# Nanobody design against a bacterial HD-GYP domain-containing protein

Target, a bacterial HD-GYP domain-containing protein: MALGDVYDALISRRVYKPPFSHRRAVEIIQEGRGGHFDPQVVDAFIACQEDLRQIALAHANHQDELEALEQTDDRRLTYSR

Starting nanobody, numbered sequentially along the chain: QVQLVESGGGSVQAGGSLRLSCAASGVTSGIFRMGWFRQAPGKQREFVAAIDAGDGDTYYADSVKGRFTITRDNAKNTMYLQMDSLKPEDTAVYYCNADGIGGGGGVGDYWGQGTQVTVSS

The predicted pose of the binder on its target:
Amino acid sequence: MALGDVYDALISRRVYKPPFSHRRAVEIIQEGRGGHFDPQVVDAFIACQEDLRQIALAHANHQDELEALEQTDDRRLTYSR
Amino acid sequence: QVQLVESGGGSVQAGGSLRLSCAASGVTSGIFRMGWFRQAPGKQREFVAAIDAGDGDTYYADSVKGRFTITRDNAKNTMYLQMDSLKPEDTAVYYCNADGIGGGGGVGDYWGQGTQVTVSS
């Protein structure tokens, strides 16, 4: 699913950049609703977002990914640098 | 569909300052993060600074903290890097980078062509 791939990219650590928190990743996806993303697909994603977070937690490979998925407060993520 | 154009590079003596600009054009509505990276000859490209397009949070590499400041114009299509107290080790090609949702709905990674910064001792 395309939004699942977007979510995974946002919450994954990349070589250059820290992951987004779950809350911020969902917010980015919602901001694209009706523009970049089909509203129905976004609504389905929102309905299952907790399932996606749990799957991502099970596969997280880095401490900052774990913290981003477990924390809903983006202020902690900014301290990680 | 996002084009990034850097400007403001040049030569300066150690201790000097430069201000880099990055203008984004094209389909810019999906940009959620912008940043600067640099690459010295024979080295890997390295992170310098980033700014979240939504909440404005900033991130810096340890080597530039306190000397470099990233900002974004509230009109939202231009990002700046103020570089103060420049050192010879800051010599590199500086690249503007943006992360955004592309035309196909996936996460896109966009780069400018780079601007040379040279710091003489």

All structures and outcomes here are computed, so each verdict reflects a predicted interface score and no measured affinity.

## Trial 1

The binder's CDR3 takes two changes, Asp99 to Glu and Gly105 to Asp. The result is about level with the starting design, which remains the baseline. Asp99 forms salt bridges with target Arg14 and Lys17, while Gly105 only grazes target Val6, His36 and Phe37. The variant cannot be placed reliably, so whether the longer Glu keeps those bridges is unknown.

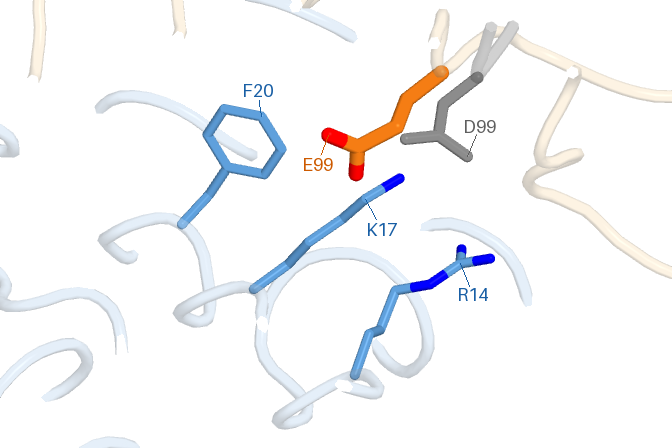
Asp99 to Glu, with the old side chain in gray, the new one in orange, and target Arg14, Lys17 and Phe20 in blue. Only one of the repeated predictions is pictured each time, with dashes for its possible hydrogen bonds; the text counts only contacts that most of the models share.

## Trial 2

Changing Gly30 to Tyr in CDR1 improves the modelled interface. Glycine offers only a backbone hydrogen bond to target His36. Tyrosine lies against target Ile28, Glu31 and His36, and hydrogen bonds to Glu31 and the Ile28 backbone. Its ring and polar tip probably suit this partly hydrophobic, partly charged surface. Elsewhere, binder Trp111 gains contact with target Tyr16. Tyr30 joins the baseline.

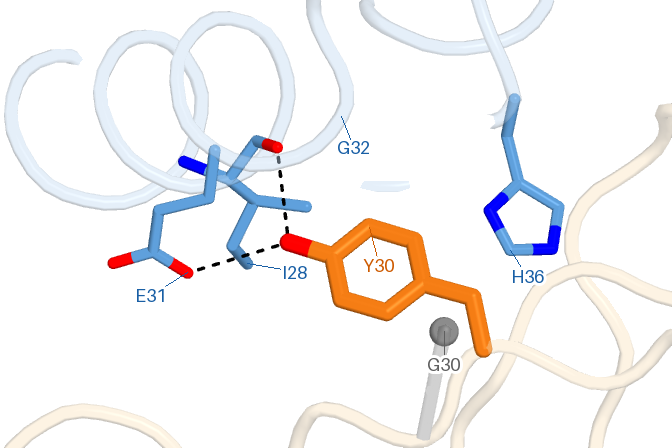
Gly30 to Tyr, beside target Ile28, Glu31, Gly32 and His36.

## Trial 3

Asp109 to Asn, in CDR3, is far inferior by the score and is dropped. Asp109 forms a salt bridge with target Lys17, and the similarly sized but neutral amide yields no dependable binding geometry. The charge may matter in this particular baseline, where binder Arg33 also puts a positive charge near that lysine.

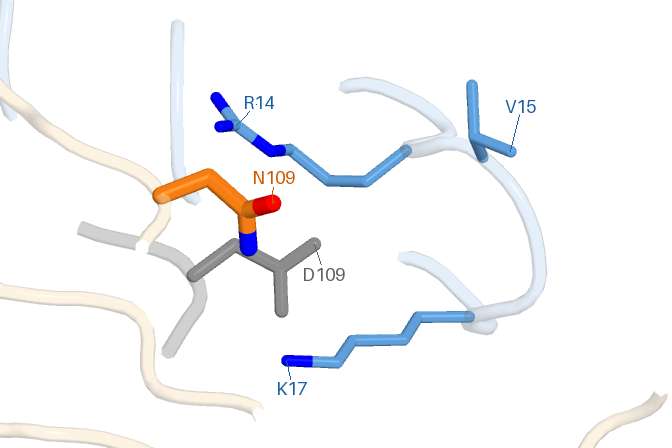
Asp109 to Asn, with target Arg14, Val15 and Lys17.

## Trial 4

With Asp109 to Ala at the same position, the modelled interface deteriorates sharply. A methyl group cannot pair with target Lys17, and again the complex is too uncertain to inspect. Both replacements remove the acid, which points to lost charge as the problem in this setting. The baseline keeps Asp109.

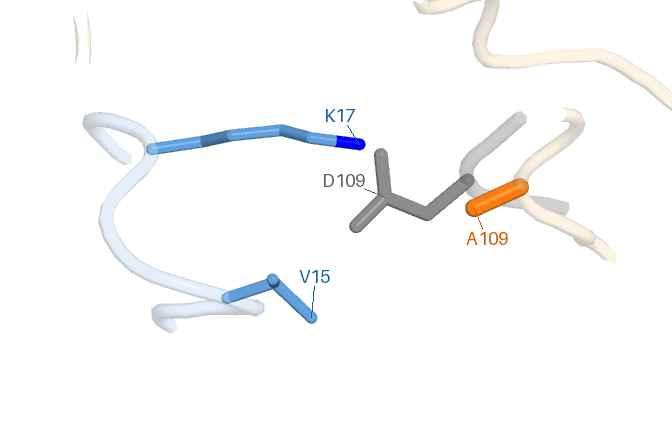
Asp109 to Ala, with target Val15 and Lys17.

## Trial 5

This trial changes Ala98 to Gln at the base of CDR3. It is inferior by the score, so Ala98 stays. Alanine makes only marginal contact with target Lys17, and the variant has no trustworthy placement. A larger side chain might disturb the loop, but the contacts do not establish a cause.

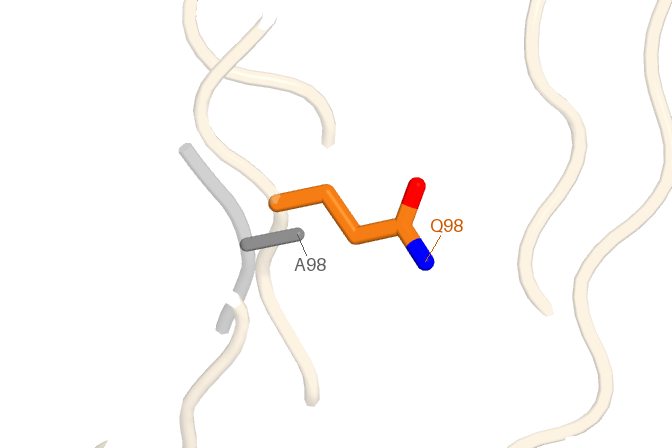
Ala98 to Gln, with no target residue near enough to draw.

## Trial 6

Arg33 to Glu in CDR1 comes with Gly103 to Glu in CDR3. The pair is superior by the score, and both enter the baseline. Arg33 rests on target Phe20 but sits near the like charges of Arg14 and Lys17. Glu33 keeps the Phe20 contact and forms a salt bridge with target Arg76, as binder Asp99 now does too. Position 103 has no consistent target contact before or after. Charge reversal beside a basic patch is the likelier explanation, although neither change is tested alone.

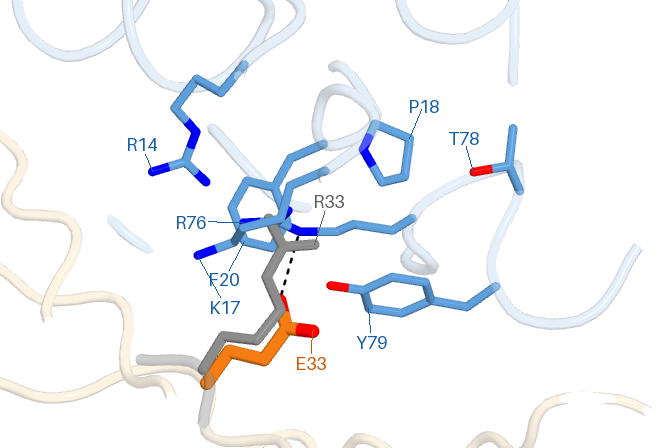
Arg33 to Glu, among target residues including Arg14, Lys17, Phe20 and Arg76.

## Trial 7

CDR2 receives Gly54 to Ser, Asp57 to Glu and Tyr59 to Ala. The modelled interface improves, and all three are carried forward. Whereas Asp57 only brushes target Arg75, Glu57 lies along target Arg76 and Leu77 and hydrogen bonds to their backbone. Tyr59 contacts target Arg75, Tyr79 and Ser80, while the smaller Ala59 meets Leu77 and Tyr79. Position 54 remains peripheral.

Binder Glu33 and Asp52 also gain contact with Leu77, although Glu33 and Asp99 lose their bridges to Arg76. The longer acid and smaller neighbour may together let this target loop settle closer.

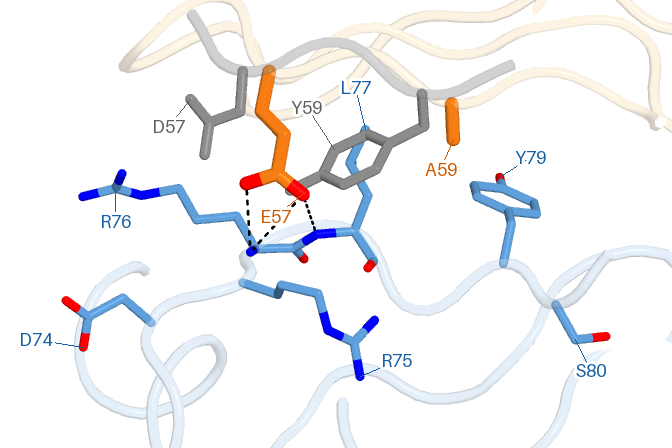
Asp57 to Glu and Tyr59 to Ala, with target residues including Arg75, Arg76, Leu77 and Tyr79.

## Trial 8

Gly105 to Ser in CDR3 leaves the score essentially unchanged, and the baseline stands. Glycine skims target Val6 and Phe37, and serine skims only Val6. The added hydroxyl appears to find no useful partner.

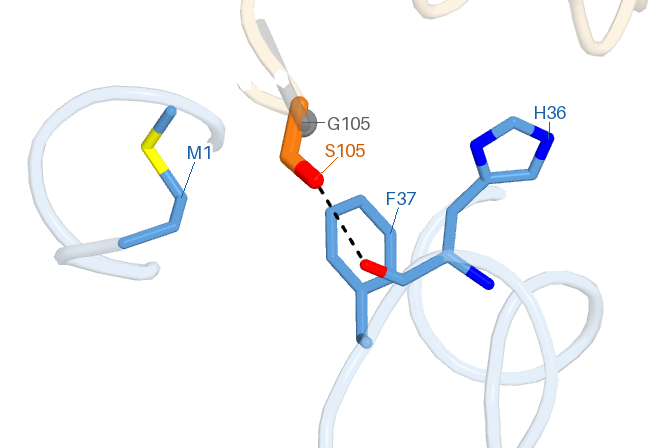
Gly105 to Ser, with target Met1, His36 and Phe37.

## Trial 9

Two CDR2 reversions, Ser54 to Gly and Glu57 to Asp, accompany Val107 to Ile in CDR3. The combination is inferior by the score and is set aside. Asp57 gives up the backbone hydrogen bonds to target Arg76 and Leu77 and pairs with Arg81 instead. Ile107 retains valine's contacts with target Val6 and Leu10 but loses Ala9, while position 54 makes little contact either way. The losses plausibly outweigh the new charge pairs, which include binder Asp52 with Arg76.

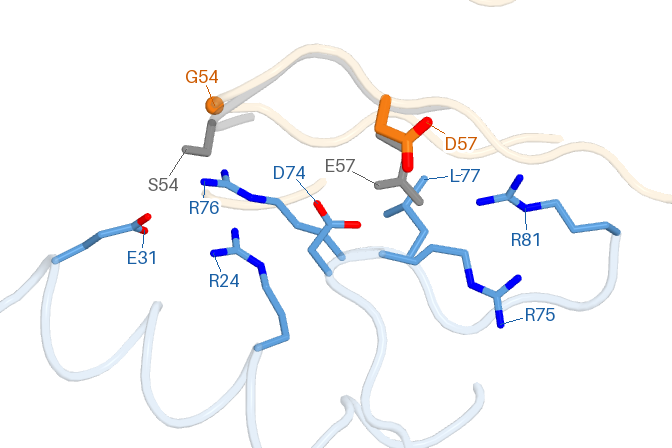
Glu57 to Asp and Ser54 to Gly, with target residues including Arg24, Arg76, Leu77 and Arg81.

## Trial 10

The CDR3 change Asp109 to Asn recurs on the present baseline. This time the modelled interface holds about steady, and the change is not adopted. Position 109 loses its salt bridge with target Lys17, but binder Glu33 forms one. That compensation, unavailable with Arg33 in trial 3, may explain why the same change is now tolerated.

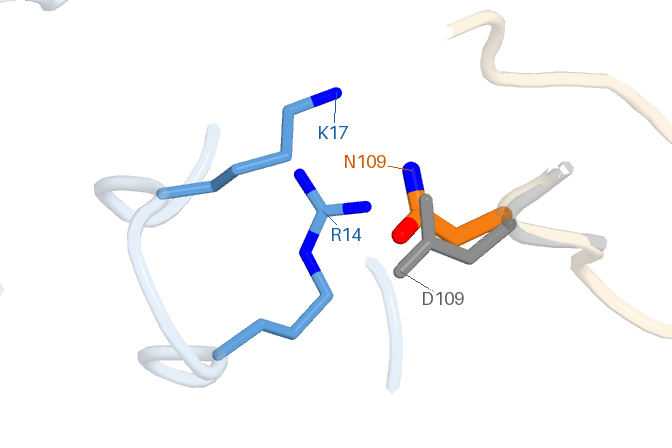
Asp109 to Asn, with target Arg14 and Lys17.

## Trial 11

The changes are Tyr30 to Leu and Phe32 to Leu in CDR1, plus Ile51 to Leu in CDR2. By the score this design is far inferior, and none is kept. Leu30 loses tyrosine's hydrogen bond to target Glu31 and its close fit against Ile28 and Glu31. Leu32 still meets target Phe20 and Ile28 but no longer reaches Leu10. Position 51 stays in faint contact with target Leu77. Loss of the aromatic side chains is the probable cause, though their shares cannot be separated.

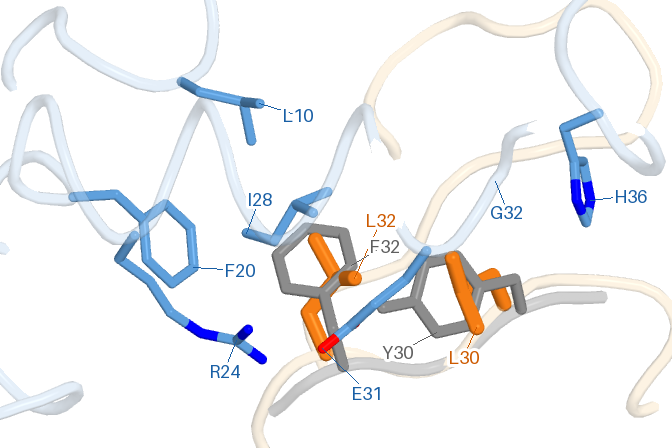
Phe32 to Leu and Tyr30 to Leu, with target residues including Leu10, Phe20, Ile28 and Glu31.

## Trial 12

Glu57 to Asp and Ala59 to Tyr restore two starting residues in CDR2. The modelled interface deteriorates greatly, so the baseline is retained. Asp57 loses the hold on the backbone of target Arg76 and Leu77. Tyr59 hydrogen bonds to target Arg75 but lacks alanine's contacts with Leu77 and Tyr79. Binder Glu33 and Asp52 also lose their packing against Leu77. Since Ser54 is still present, the gain in trial 7 seems to depend on position 57, position 59 or both.

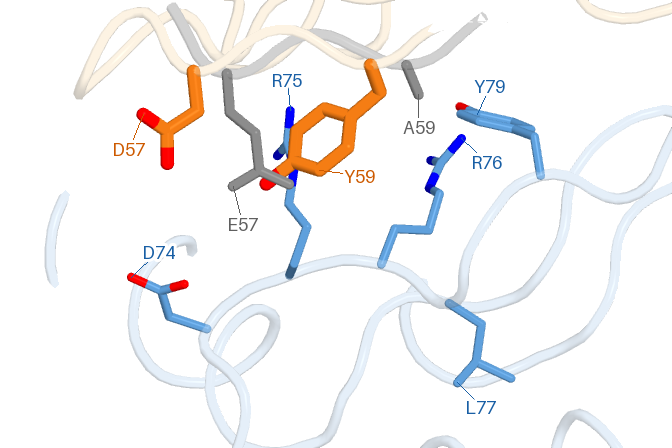
Glu57 to Asp and Ala59 to Tyr, beside target Asp74, Arg75, Arg76, Leu77 and Tyr79.

## Trial 13

Ser29 to Asp in CDR1 is paired with Asp109 to Asn in CDR3. This design is superior by the score and becomes the baseline. Position 29 only grazes target His36 in either form. Asn109 again cedes the salt bridge with target Lys17 to binder Glu33. Elsewhere, binder Asp52 pairs with target Arg76, and binder Ile101 reaches target Ile28. Asn109 alone makes little difference in trial 10, which implicates Asp29 or the combination, but the local contacts do not show why.

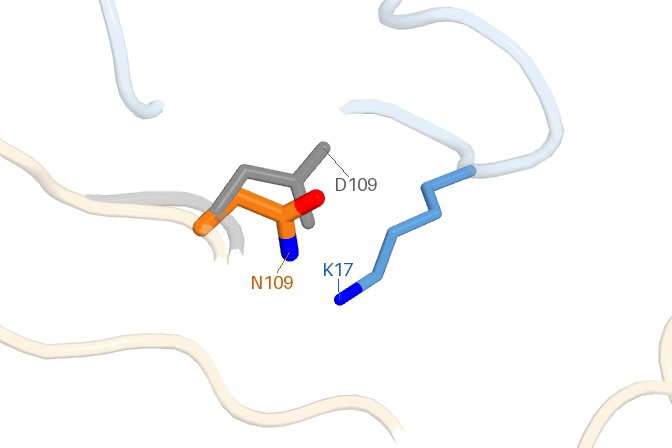
Asp109 to Asn, with target Lys17.

## Trial 14

With Asp55 to Thr and Glu57 to Asp, both in CDR2, the modelled interface deteriorates. Thr55 still leans on target Arg76 but cannot keep aspartate's salt bridge, and Asp57 loses the backbone hydrogen bonds to target Arg76 and Leu77. Binder Asp52 and Ser54 also lose their polar links to Arg76, although Ser54 gains one to target Glu31. A looser network around the arginine probably explains the decline. Neither change is kept.

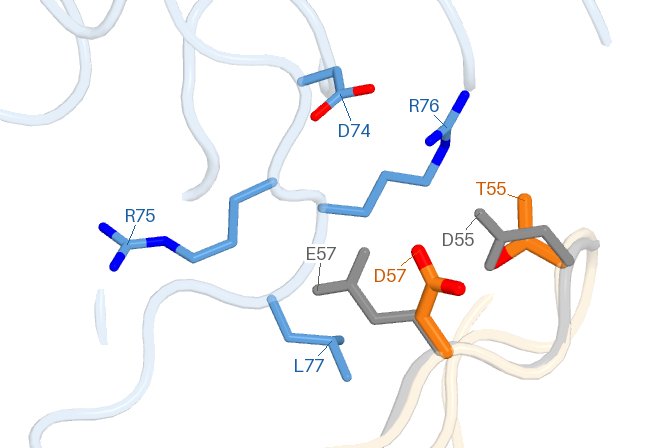
Glu57 to Asp and Asp55 to Thr, with target Asp74, Arg75, Arg76 and Leu77.

## Trial 15

Glu57 to Asp in CDR2 now comes with Gly102 to Asn in CDR3. The variant is inferior by the score and is discarded. Position 102 scarcely meets target His36 before or after. Asp57 keeps only light contact with target Arg76 and Leu77, where Glu57 fits closely and bonds to the backbone. As both acids carry the same charge, side-chain reach is the likely difference.

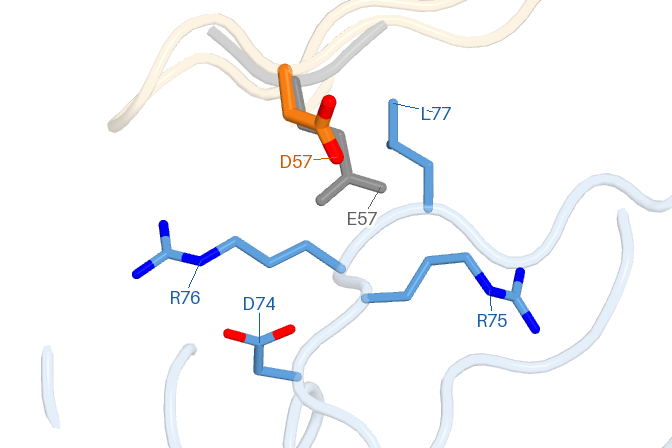
Glu57 to Asp, beside target Asp74, Arg75, Arg76 and Leu77.

## Trial 16

Glu33 to Phe in CDR1 and Glu57 to Val in CDR2 replace acids with hydrophobic residues. The modelled interface deteriorates severely, leaving the baseline in place. Phe33 contacts target Lys17, Phe20 and Tyr79, but loses the salt bridge to Lys17, the hydrogen bond to Tyr79 and the contact with Leu77. The Val57 side chain cannot hydrogen bond and hardly reaches Leu77, and binder Asp52 disengages from target Arg76. Hydrophobic contact appears to be a poor substitute for these polar interactions.

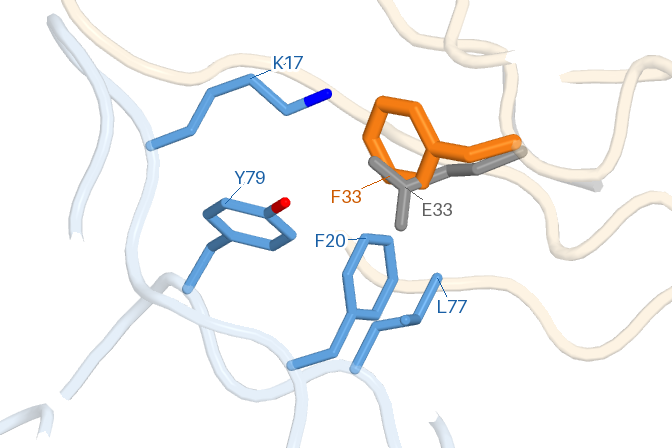
Glu33 to Phe, with target Lys17, Phe20, Leu77 and Tyr79.

## The resulting design

The best design is that of trial 13, which is far superior to the start by the score and has a confidently predicted interface. It carries Ser29 to Asp, Gly30 to Tyr, Arg33 to Glu, Gly54 to Ser, Asp57 to Glu, Tyr59 to Ala, Gly103 to Glu and Asp109 to Asn.

Final sequence: QVQLVESGGGSVQAGGSLRLSCAASGVTDYIFEMGWFRQAPGKQREFVAAIDASDGETAYADSVKGRFTITRDNAKNTMYLQMDSLKPEDTAVYYCNADGIGEGGGVGNYWGQGTQVTVSS

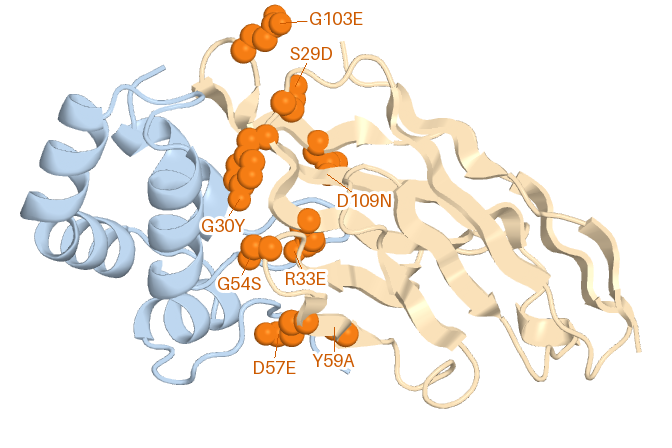
The whole final complex, with the target in pale blue, the binder in pale orange and side chains that differ from the start as orange spheres.

## What this target wants from a binder

The predictions favor acids facing the target's basic residues: binder Glu33 and Asp99 at the Arg14 and Lys17 patch, Asp52 at Arg24 and Arg76, and Asp55 at Arg76. The acid at binder position 109 appears dispensable in designs where Glu33 can take over its pairing. Along the target loop around Leu77, they favor Glu57, long enough to reach the backbone, together with a small Ala59.

They also favor aromatic residues in CDR1, with Tyr30 bonding to target Glu31 and Phe32 lying among target Leu10, Phe20 and Ile28. Further modelled packing comes from binder Ile101 on target Ile28, His36 and Phe37, binder Val107 on target Val6, Ala9 and Leu10, and the binder's framework Phe37, Phe47 and Trp111 around target Tyr16 and Tyr79.

The predictions disfavor Gln at binder position 98 and, on the evidence of combined changes, Arg or Phe at 33, a shorter or nonpolar residue at 57, and leucines in place of the CDR1 aromatics.